# Reading a nanobody interface on a cupin domain, one mutant at a time

Target, a cupin domain-containing protein: MAFYRLFTGPDGQSHMEEYKPPNEMPATGLVFRKHEPGNFIDWHTAPRKQFLVTLEGEVEIGLGDGTVYRLGPGDMMLAEDLDGQGHTTRAVGEIPRVSIAIPVE

Starting binder, a nanobody numbered straight along its chain: EVQLLESGGGLVQAGDSLRLSCAASGRTLKTYVMGWFRQAPGKEREFVAAILEGGDLPYYADSVKGRFTISRDNAKNTVYLQMNSLKPEDTAIYYCAALNRTIIVKVKDPSEYDYWGQGTQVTVSS

Computed backbone of the complex, before any changes:
């Protein structure tokens, strides 16, 4: 189980770091998502500050510097790369990626 | 055992195009990151391009952006490098490489790659 924070650096590129979330965070919603294997979302920024939790399957997060992360069940990412080049997202593996997005303040 | 074999190199004039191919054998590499690296005499091996599973996420070195295109055909277990508008500074031995997917990969780093081809010479005369 990994906790990541995805953010925009001073170079306009998204970066990933290990993150220790607080025990509580105010949330404004909950969005359930399912993507079939191979589904690809080209370069984009996070639409808002949100936690992303993978429940089943795997996702591949591509960054501008050529670093690529794979997240699986139980892995979490605080996405707050709200500007810059952003990141790519691809559902990988052999089963659909089931995830939840939790917008936070 | 995975083997990678490059082809398509040669001697060309500045401004010309070449297409390199990398045929893989021994196993299907569809889940691998496939990369191209090059080495000029007296220099270290440098990143040229990489392409991830599915073929929809390429990465390029700044020096080749807009001129080179990496692609893959998983049915033929083959990766291509289309090189347009070639310059004398593109002269090098070009190596194909394959990187088995792990949790965190750095596609521009040659030390990450598990398998390497023998290389094909590209020479661009002015």
């Amino acid at each position: 189980m990994a906790f990541y924070r995805l953010f925009t650096g001073p170079d306009g590129q998204s970066h990933m770091e290990e993150y220790k979330p607080p025990n509580e965070m105010p949330a404004t919603g909950l969005v359930f998502r399912k993507h079939e294997p191979g589904n690809f979302i080209d370069w984009h920024t996070a639409p808002r500050k949100q936690f992303l939790v993978t429940l089943e399957g795997e996702v591949e997060i591509g960054l501008g510097d050529g670093t690529v992360y794979r997240l699986g069940p139980g892995d979490m990412m605080l996405a707050e790369d709200l500007d810059g080049q952003g990141h790519t997202t691809r559902a990988v593996g052999e089963i659909p990626r089931v995830s939840i997005a939790i917008p936070v303040e | 055992e995975v083997q990678l074999l490059e082809s398509g190199g040669g001697l060309v004039q500045a401004g010309d195009s070449l297409r390199l191919s990398c045929a893989a054998s021994g196993r299907t590499l569809k889940t691998y990151v496939m990369g191209w690296f090059r080495q000029a005499p007296g220099k270290e091996r440098e990143f040229v391009a990489a392409i991830l599973e599915g073929g929809d996420l390429p990465y390029y070195a700044d020096s080749v952006k807009g001129r080179f295109t990496i692609s893959r055909d998983n049915a033929k277990n083959t990766v291509y490098l289309q090189m347009n508008s070639l310059k004398p500074e593109d002269t090098a031995i070009y190596y194909c490489a394959a990187l088995n997917r792990t949790i965190i990969v750095k596609v521009k780093d040659p030390s990450e790659y598990d398998y390497w081809g023998q290389g094909t010479q590209v020479t661009v005369s002015s």

The structures here are modelled and every verdict on binding is computed from them, so take each one as a prediction and not as a measurement.

## 1. L57V and I103P

Q: Two mutations enter the starting nanobody together: L57V trims a greasy side chain in CDR2, and I103P puts a proline into CDR3. What does the pair do?

A: The pair is favored by the calculation, plainly so, and becomes the parent sequence. The binder's L57 lies against the target's F40, W43 and T88; V57 keeps F40 and T88 but gives up W43. P103 keeps the backbone-to-backbone hydrogen bond that I103 makes with R70. Nearby, the binder's E53 gains a salt bridge with R70, though it also sits close to the like-charged E60. That new charge pairing may help, but the two mutations arrive together, so neither earns the credit alone.

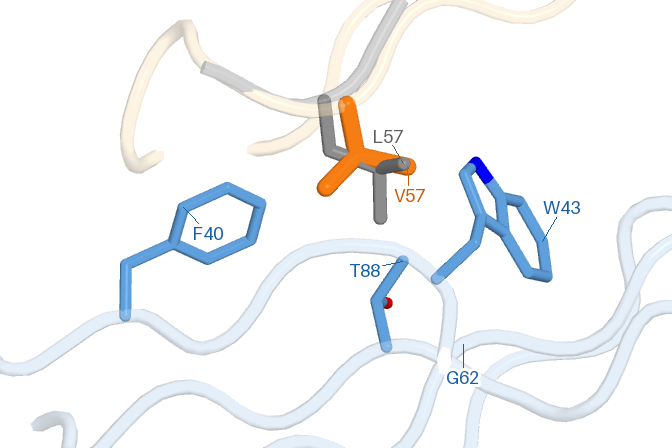
Close-up of L57V, with the old side chain in gray, the new one in orange and the target's F40, W43, G62 and T88 in blue. Here and below, any dashes link polar atoms that lie close in one sampled model; the description keeps to bonds found in a majority of the models.

## 2. R101L

Q: R101 sits in CDR3 and carries a positive charge. What happens when a mutation makes it a greasy leucine?

A: The calculation strongly disfavors this mutant, and the parent sequence stays. R101 forms a salt bridge with the target's E58 while resting against R70, whose like charge is uncomfortably near. L101 keeps only the contact with R70, and the binder's L52 loses its touch on E60. The weaker hold of L52 may be part of the cost. Losing the salt bridge is harder to judge, because the like-charge strain goes with it.

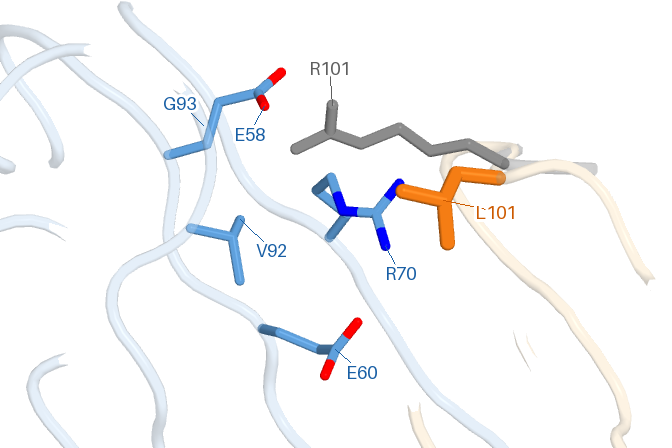
Close-up of R101L, with the target's E58, E60, R70, V92 and G93.

## 3. T102R and V107L

Q: Both mutations fall in CDR3: T102R adds length and charge, and V107L adds a little bulk. Can the loop take them?

A: This mutant is strongly disfavored by the calculation, so the parent sequence is unchanged. T102 only grazes the target's R70, while V107 touches G66 and shares a backbone-to-backbone hydrogen bond with it. With both mutations in place, the model finds no placement it can trust, so there are no new contacts to read. An arginine brought near R70 may add charge repulsion, but the pair cannot be split to test that.

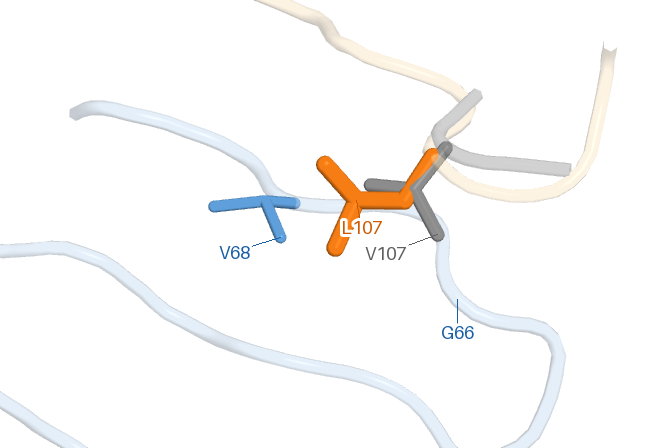
Close-up of V107L, with the target's G66 and V68.

## 4. I104R

Q: I104, in CDR3, is purely greasy. Does swapping it for a long, charged arginine change the picture?

A: The mutation is neither favored nor disfavored by the calculation; the two designs come out about level, and the parent sequence keeps I104. Before and after, the residue rests against the target's Y69. Arginine has a long carbon chain beneath its charge, which may be enough to replace isoleucine's contact with that aromatic side chain.

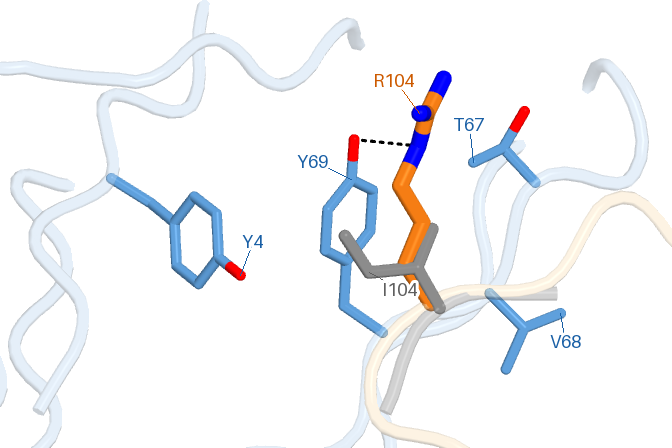
Close-up of I104R, with the target's Y4, T67, V68 and Y69.

## 5. D56Q

Q: D56 in CDR2 is negatively charged. What if the mutation leaves it polar but removes the charge?

A: The mutant is favored by the calculation, again plainly, and Q56 enters the parent sequence. D56 touches the target's F40 and R90 and forms a salt bridge with R90. Q56 still touches F40, and it replaces the salt bridge with a hydrogen bond to R90. On paper that looks like a weaker link. One possible reason for the gain is that a neutral side chain pays less to leave water, though the contacts themselves do not prove it.

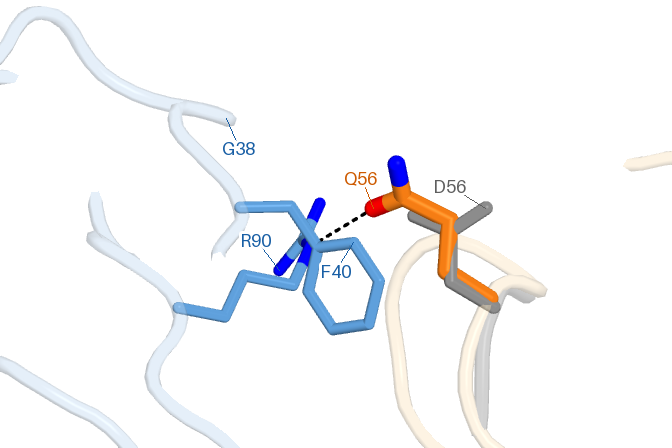
Close-up of D56Q, with the target's G38, F40 and R90.

## 6. P103Q

Q: The parent sequence now has a proline at 103 in CDR3. Would a polar glutamine, able to hydrogen bond through its side chain, serve better?

A: This mutation is disfavored by the calculation, and P103 remains. The backbone-to-backbone hydrogen bond with the target's R70 survives, and Q103 even adds a hydrogen bond to D75. So the contact list improves while the verdict worsens, and the contacts do not explain why. Losing proline's stiffness is one possibility.

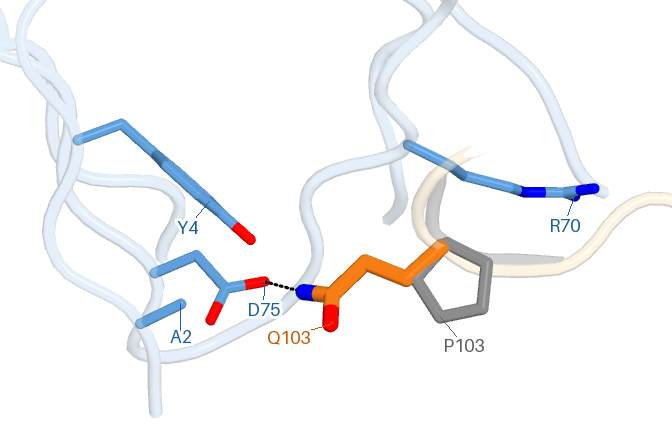
Close-up of P103Q, with the target's A2, Y4, R70 and D75.

## 7. P103F

Q: At the same position, what does a large aromatic side chain do?

A: Strongly disfavored, says the calculation, and the parent sequence still carries P103. The backbone-to-backbone hydrogen bond with the target's R70 is there before and after, so this bond cannot account for the drop. Phenylalanine is much bulkier than proline, and that size may suit the site poorly.

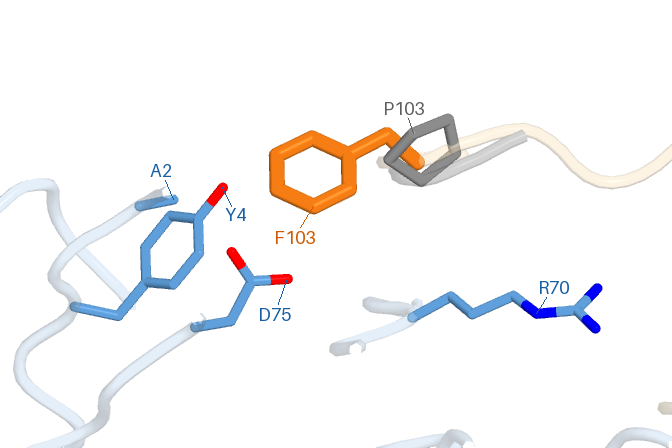
Close-up of P103F, with the target's A2, Y4, R70 and D75.

## 8. G54P

Q: G54 sits in CDR2 and has no side chain at all. What follows when the mutation makes it a rigid proline?

A: The calculation strongly disfavors the mutant, and G54 stays in the parent sequence. G54 itself only brushes the target's R90, and P54 has no steady contact. The larger changes are elsewhere in the binder: L52 loses E60 and V68, and Q56 loses F40. In exchange, Y59 reaches V68, K106 reaches T67 and K108 reaches G66. A stiff proline may be forcing the loop, and with it the binder, into a less suitable position.

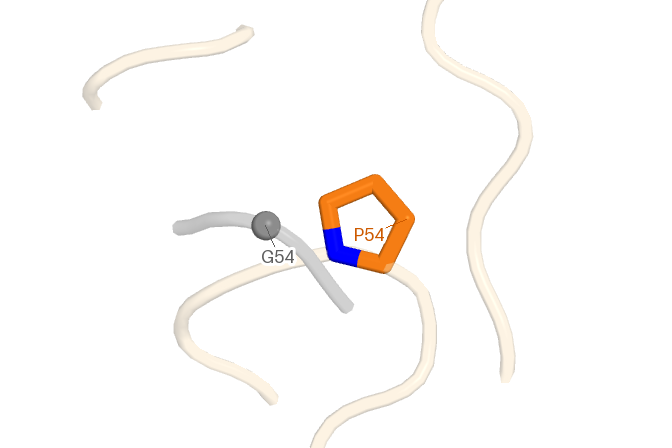
Close-up of G54P, with the old binder laid onto the new pose; no target residue is close enough to be drawn.

## 9. Y59E and I104L

Q: Now CDR2 and CDR3 change together: Y59E replaces an aromatic side chain with a charged one, and I104L swaps one greasy side chain for another. Does the interface hold?

A: It is strongly disfavored by the calculation, and the parent sequence carries on as before. Y59 touches the target's W43, L63, G64 and G66, and its side chain hydrogen bonds to the backbone of L63. I104 rests against Y69. In the mutant, neither residue has a placement worth trusting. Losing the aromatic ring at 59 may matter most, but this pair alone cannot show it.

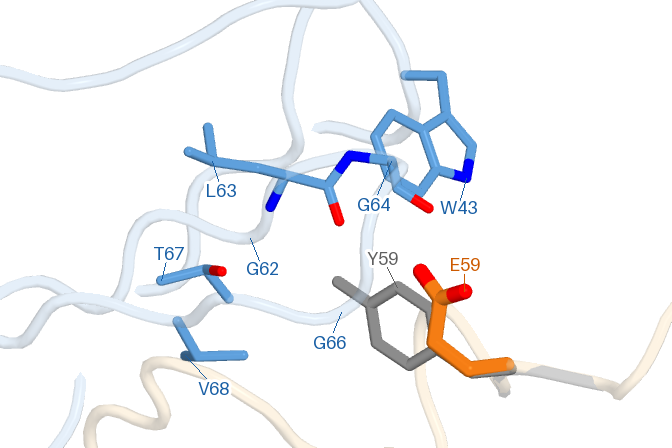
Close-up of Y59E, the variant laid onto the earlier design's pose, with the target's W43, G62, L63, G64, G66, T67 and V68.

## 10. V57Y

Q: V57 is a small greasy residue in CDR2. Could a large aromatic one cover more of the target?

A: The calculation strongly disfavors it, so V57 stays. V57 touches the target's F40 and T88; Y57 keeps F40 and exchanges T88 for R90. Around it, the binder's L52 loses E60 and Y59 loses W43. Tyrosine may simply be too large here, making its own contacts at its neighbors' expense.

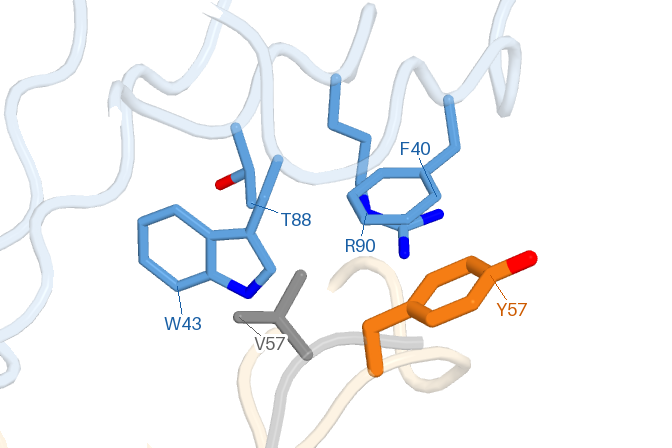
Close-up of V57Y, with the target's F40, W43, T88 and R90.

## 11. R101M

Q: Back to R101 in CDR3, this time with methionine: uncharged like leucine, but longer and unbranched. Does that difference matter?

A: This mutant is favored by the calculation, plainly, and M101 joins the parent sequence. The salt bridge with the target's E58 goes, and so does the like charge beside R70. In their place, M101 touches V68, Y69 and R70, where L101 reached only R70. Methionine's longer greasy chain may explain the wider contact. The comparison is not perfectly clean, since leucine was tried while position 56 was still aspartate.

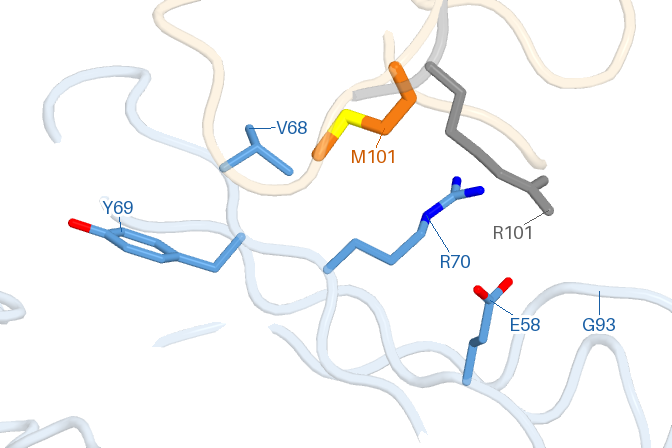
Close-up of R101M, with the target's E58, V68, Y69, R70 and G93.

## 12. Y59R

Q: Y59 in CDR2 changes alone this time, to arginine. Can a long, positively charged side chain stand in for tyrosine?

A: Strongly disfavored by the calculation; the parent sequence keeps Y59. The tyrosine's contacts with the target's W43, L63, G64 and G66, and its side-chain hydrogen bond to the backbone of L63, have no reliable replacement, because the model cannot place the mutant with confidence. With only one mutation made, the loss belongs to this position. Arginine has no aromatic ring, which may be what the site misses.

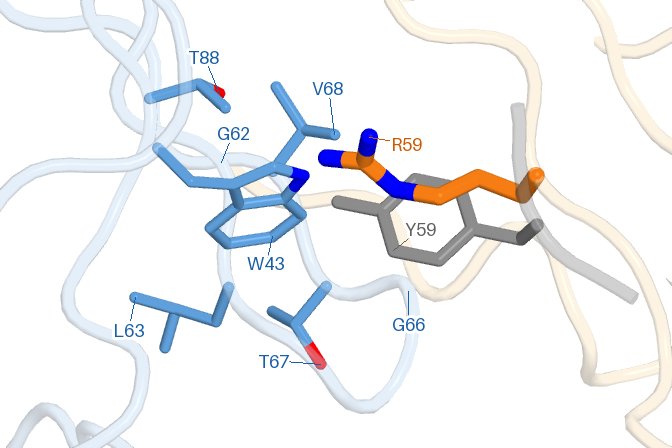
Close-up of Y59R, with the target's W43, G62, L63, G66, T67, V68 and T88.

## 13. L52F and G54M

Q: Two CDR2 residues grow at once: L52F brings an aromatic ring, and G54M gives glycine a long side chain. Is there room?

A: The pair is strongly disfavored by the calculation, and the parent sequence does not change. L52 lies against the target's E60 and V68, while G54 just meets R90. No dependable placement emerges for the mutant. Added bulk is a reasonable suspect, but which of the two mutations does the harm stays open.

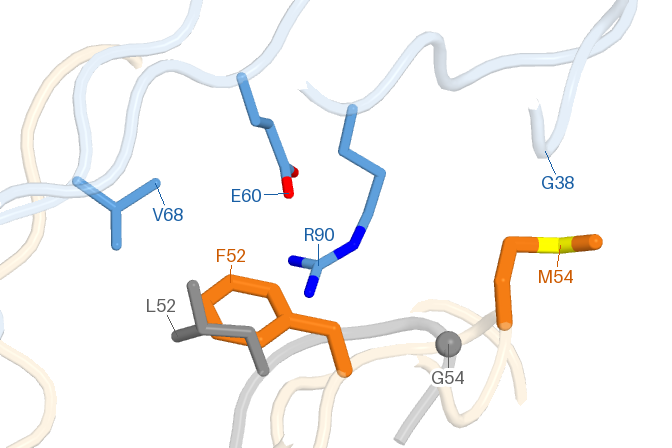
Close-up of L52F and G54M, with the target's G38, E60, V68 and R90.

## 14. Q56D and I104E

Q: Q56D restores the starting residue in CDR2, and I104E places a negative charge in CDR3. How do they fare together?

A: The calculation strongly disfavors them, so Q56 and I104 stay. D56 still touches the target's F40 and regains its salt bridge with R90, and E104 still meets Y69. Yet E53 loses its backbone hydrogen bond to R90, and Y59 loses W43 and G64. The restored salt bridge evidently does not make up for the rest. Glutamate's charge may sit badly against an aromatic neighbor, but the two effects cannot be separated.

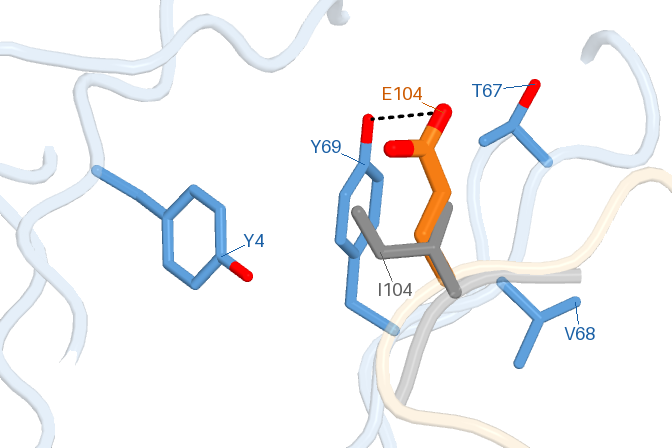
Close-up of I104E, with the target's Y4, T67, V68 and Y69.

## 15. P103V and V107S

Q: In CDR3, P103V replaces the proline with a branched greasy residue, and V107S makes a greasy residue small and polar. What is the result?

A: Strongly disfavored by the calculation, leaving the parent sequence as it is. P103 and V107 each share a backbone-to-backbone hydrogen bond with the target, at R70 and G66, and V107 also touches G66. The mutant gives no placement firm enough to say whether those links survive. Serine offers less greasy surface than valine, which may hurt, but the blame cannot be divided.

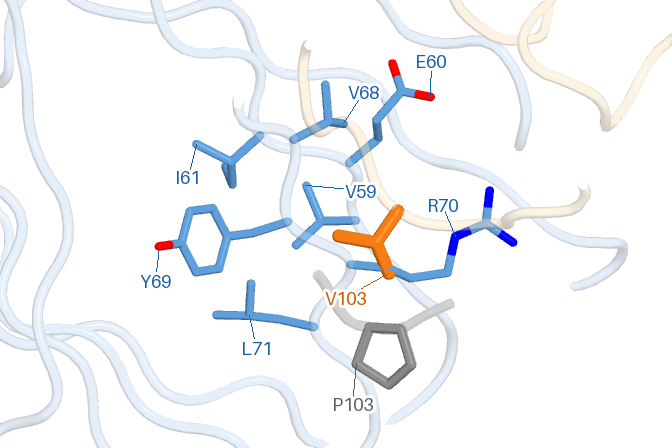
Close-up of P103V, the variant laid onto the earlier design's pose, with the target's V59, E60, I61, V68, Y69, R70 and L71.

## 16. L52T and V105L

Q: L52T makes a CDR2 residue smaller and more polar, while V105L enlarges one in CDR3. Do they balance out?

A: They do not: the mutant is strongly disfavored by the calculation, and the parent sequence holds. L52 touches the target's E60 and V68. V105 also touches V68 and shares a backbone-to-backbone hydrogen bond with it. Once both change, the modelled placement is too uncertain to interpret. Threonine's smaller greasy surface may weaken the contact with V68, though V105L could be equally responsible.

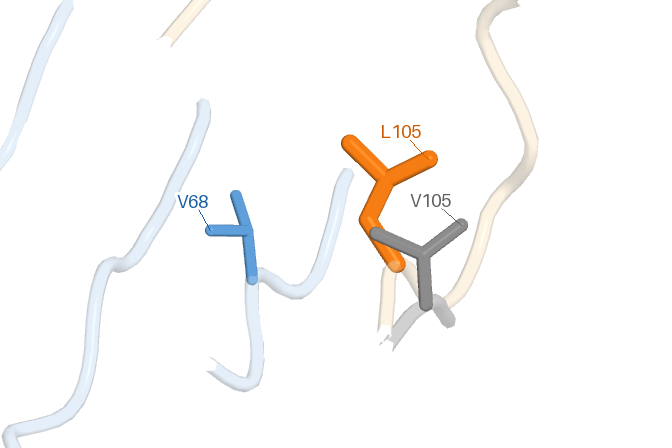
Close-up of V105L, with the target's V68.

## 17. P103I

Q: P103I returns this CDR3 position to the starting residue, with nothing else altered. Is the proline really doing anything?

A: The mutation is disfavored by the calculation, so P103 stays in the parent sequence. The backbone-to-backbone hydrogen bond with the target's R70 is the same either way, and the listed contacts show no cause. Still, this single change suggests that proline adds something in the present background. Its stiffness remains a plausible reason, not a demonstrated one.

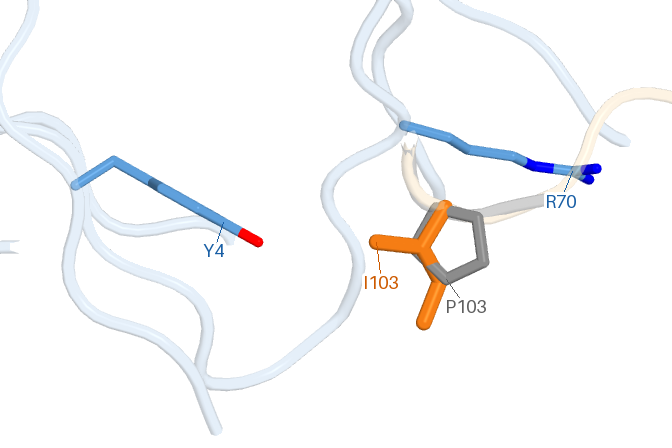
Close-up of P103I, with the target's Y4 and R70.

## 18. T102F

Q: T102 in CDR3 has only a marginal contact with the target. Would a big aromatic side chain put it to use?

A: The calculation strongly disfavors this mutant, and T102 is kept. F102 meets the target's R70 as lightly as T102 does. The binder's E53 gains a touch and a salt bridge with R90 but loses its backbone hydrogen bond to that residue. These mixed changes do not explain so large a drop; an exposed greasy ring with little to cover may be part of it.

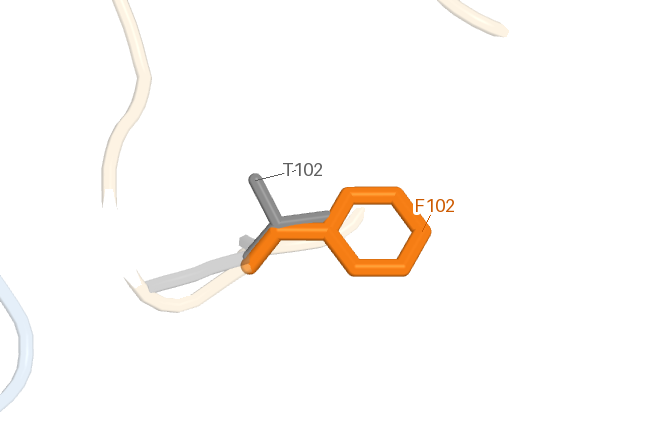
Close-up of T102F; no target residue is close enough to be drawn.

## 19. Q56W

Q: Q56 in CDR2 lies beside an aromatic residue and an arginine of the target. Might tryptophan suit both?

A: It is disfavored by the calculation, and Q56 stays. W56 touches both the target's F40 and R90, but the hydrogen bond to R90 is gone. E53 gains a salt bridge with R90, while L52 loses E60 and M101 loses Y69. Tryptophan's bulk may disturb these neighbors more than its own contacts repay.

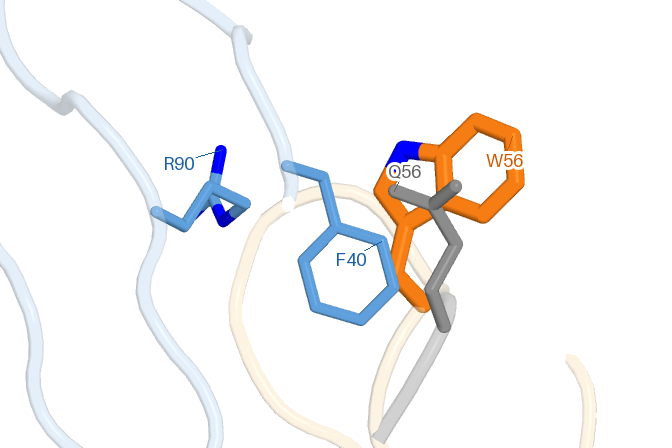
Close-up of Q56W, with the target's F40 and R90.

## The best design

Q: Where does the parent sequence end up?

A: It carries L57V, I103P, D56Q and R101M, and the calculation strongly favors it over the starting nanobody.

Final binder: EVQLLESGGGLVQAGDSLRLSCAASGRTLKTYVMGWFRQAPGKEREFVAAILEGGQVPYYADSVKGRFTISRDNAKNTVYLQMNSLKPEDTAIYYCAALNMTPIVKVKDPSEYDYWGQGTQVTVSS

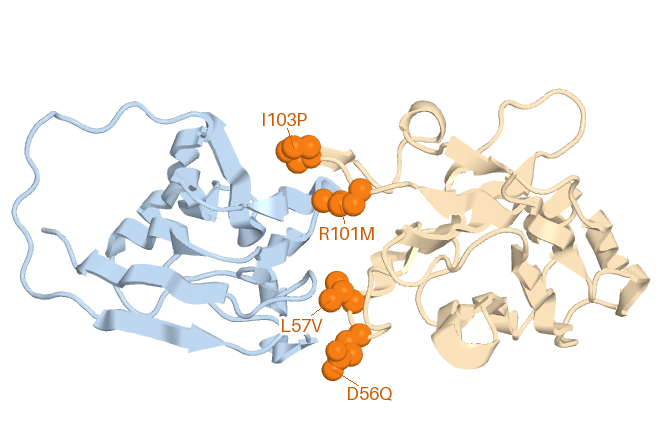
The whole final complex, with the target in pale blue, the binder in pale orange and the side chains that differ from the start as orange spheres.

## What this target wants from a binder

Q: What should a designer carry away?

A: The predictions favor a CDR2 that stays compact around one aromatic anchor. Y59 is that anchor, resting against the target's W43 and the stretch from L63 to G66; arginine alone fails there, and glutamate fails in a pair. Position 57 favors small and greasy valine over tyrosine, though valine's advantage over leucine was never tested alone. Position 56 favors a neutral, polar glutamine that touches F40 and hydrogen bonds to R90; tryptophan is worse, and a return to aspartate fares badly only alongside another mutation. G54 should not become proline. Leucine at 52 looks worth keeping, but its replacements were all tested in pairs.

In CDR3, the predictions favor backbone pairing with the target's R70, V68 and G66, through binder positions 103, 105 and 107. Proline is best at 103 among the residues tried, for reasons the contacts leave unclear. Position 101 favors a long, greasy methionine, not leucine. Position 104 tolerates isoleucine or arginine against Y69. Threonine at 102 should not become phenylalanine, and arginine there is doubtful. Valine at 105 and 107 is the cautious choice, since changes there came only in pairs.

Above all, avoid bulk that costs neighboring residues their contacts, and do not judge a mutation by its own new contact alone: here, an added hydrogen bond or salt bridge can still accompany a worse prediction.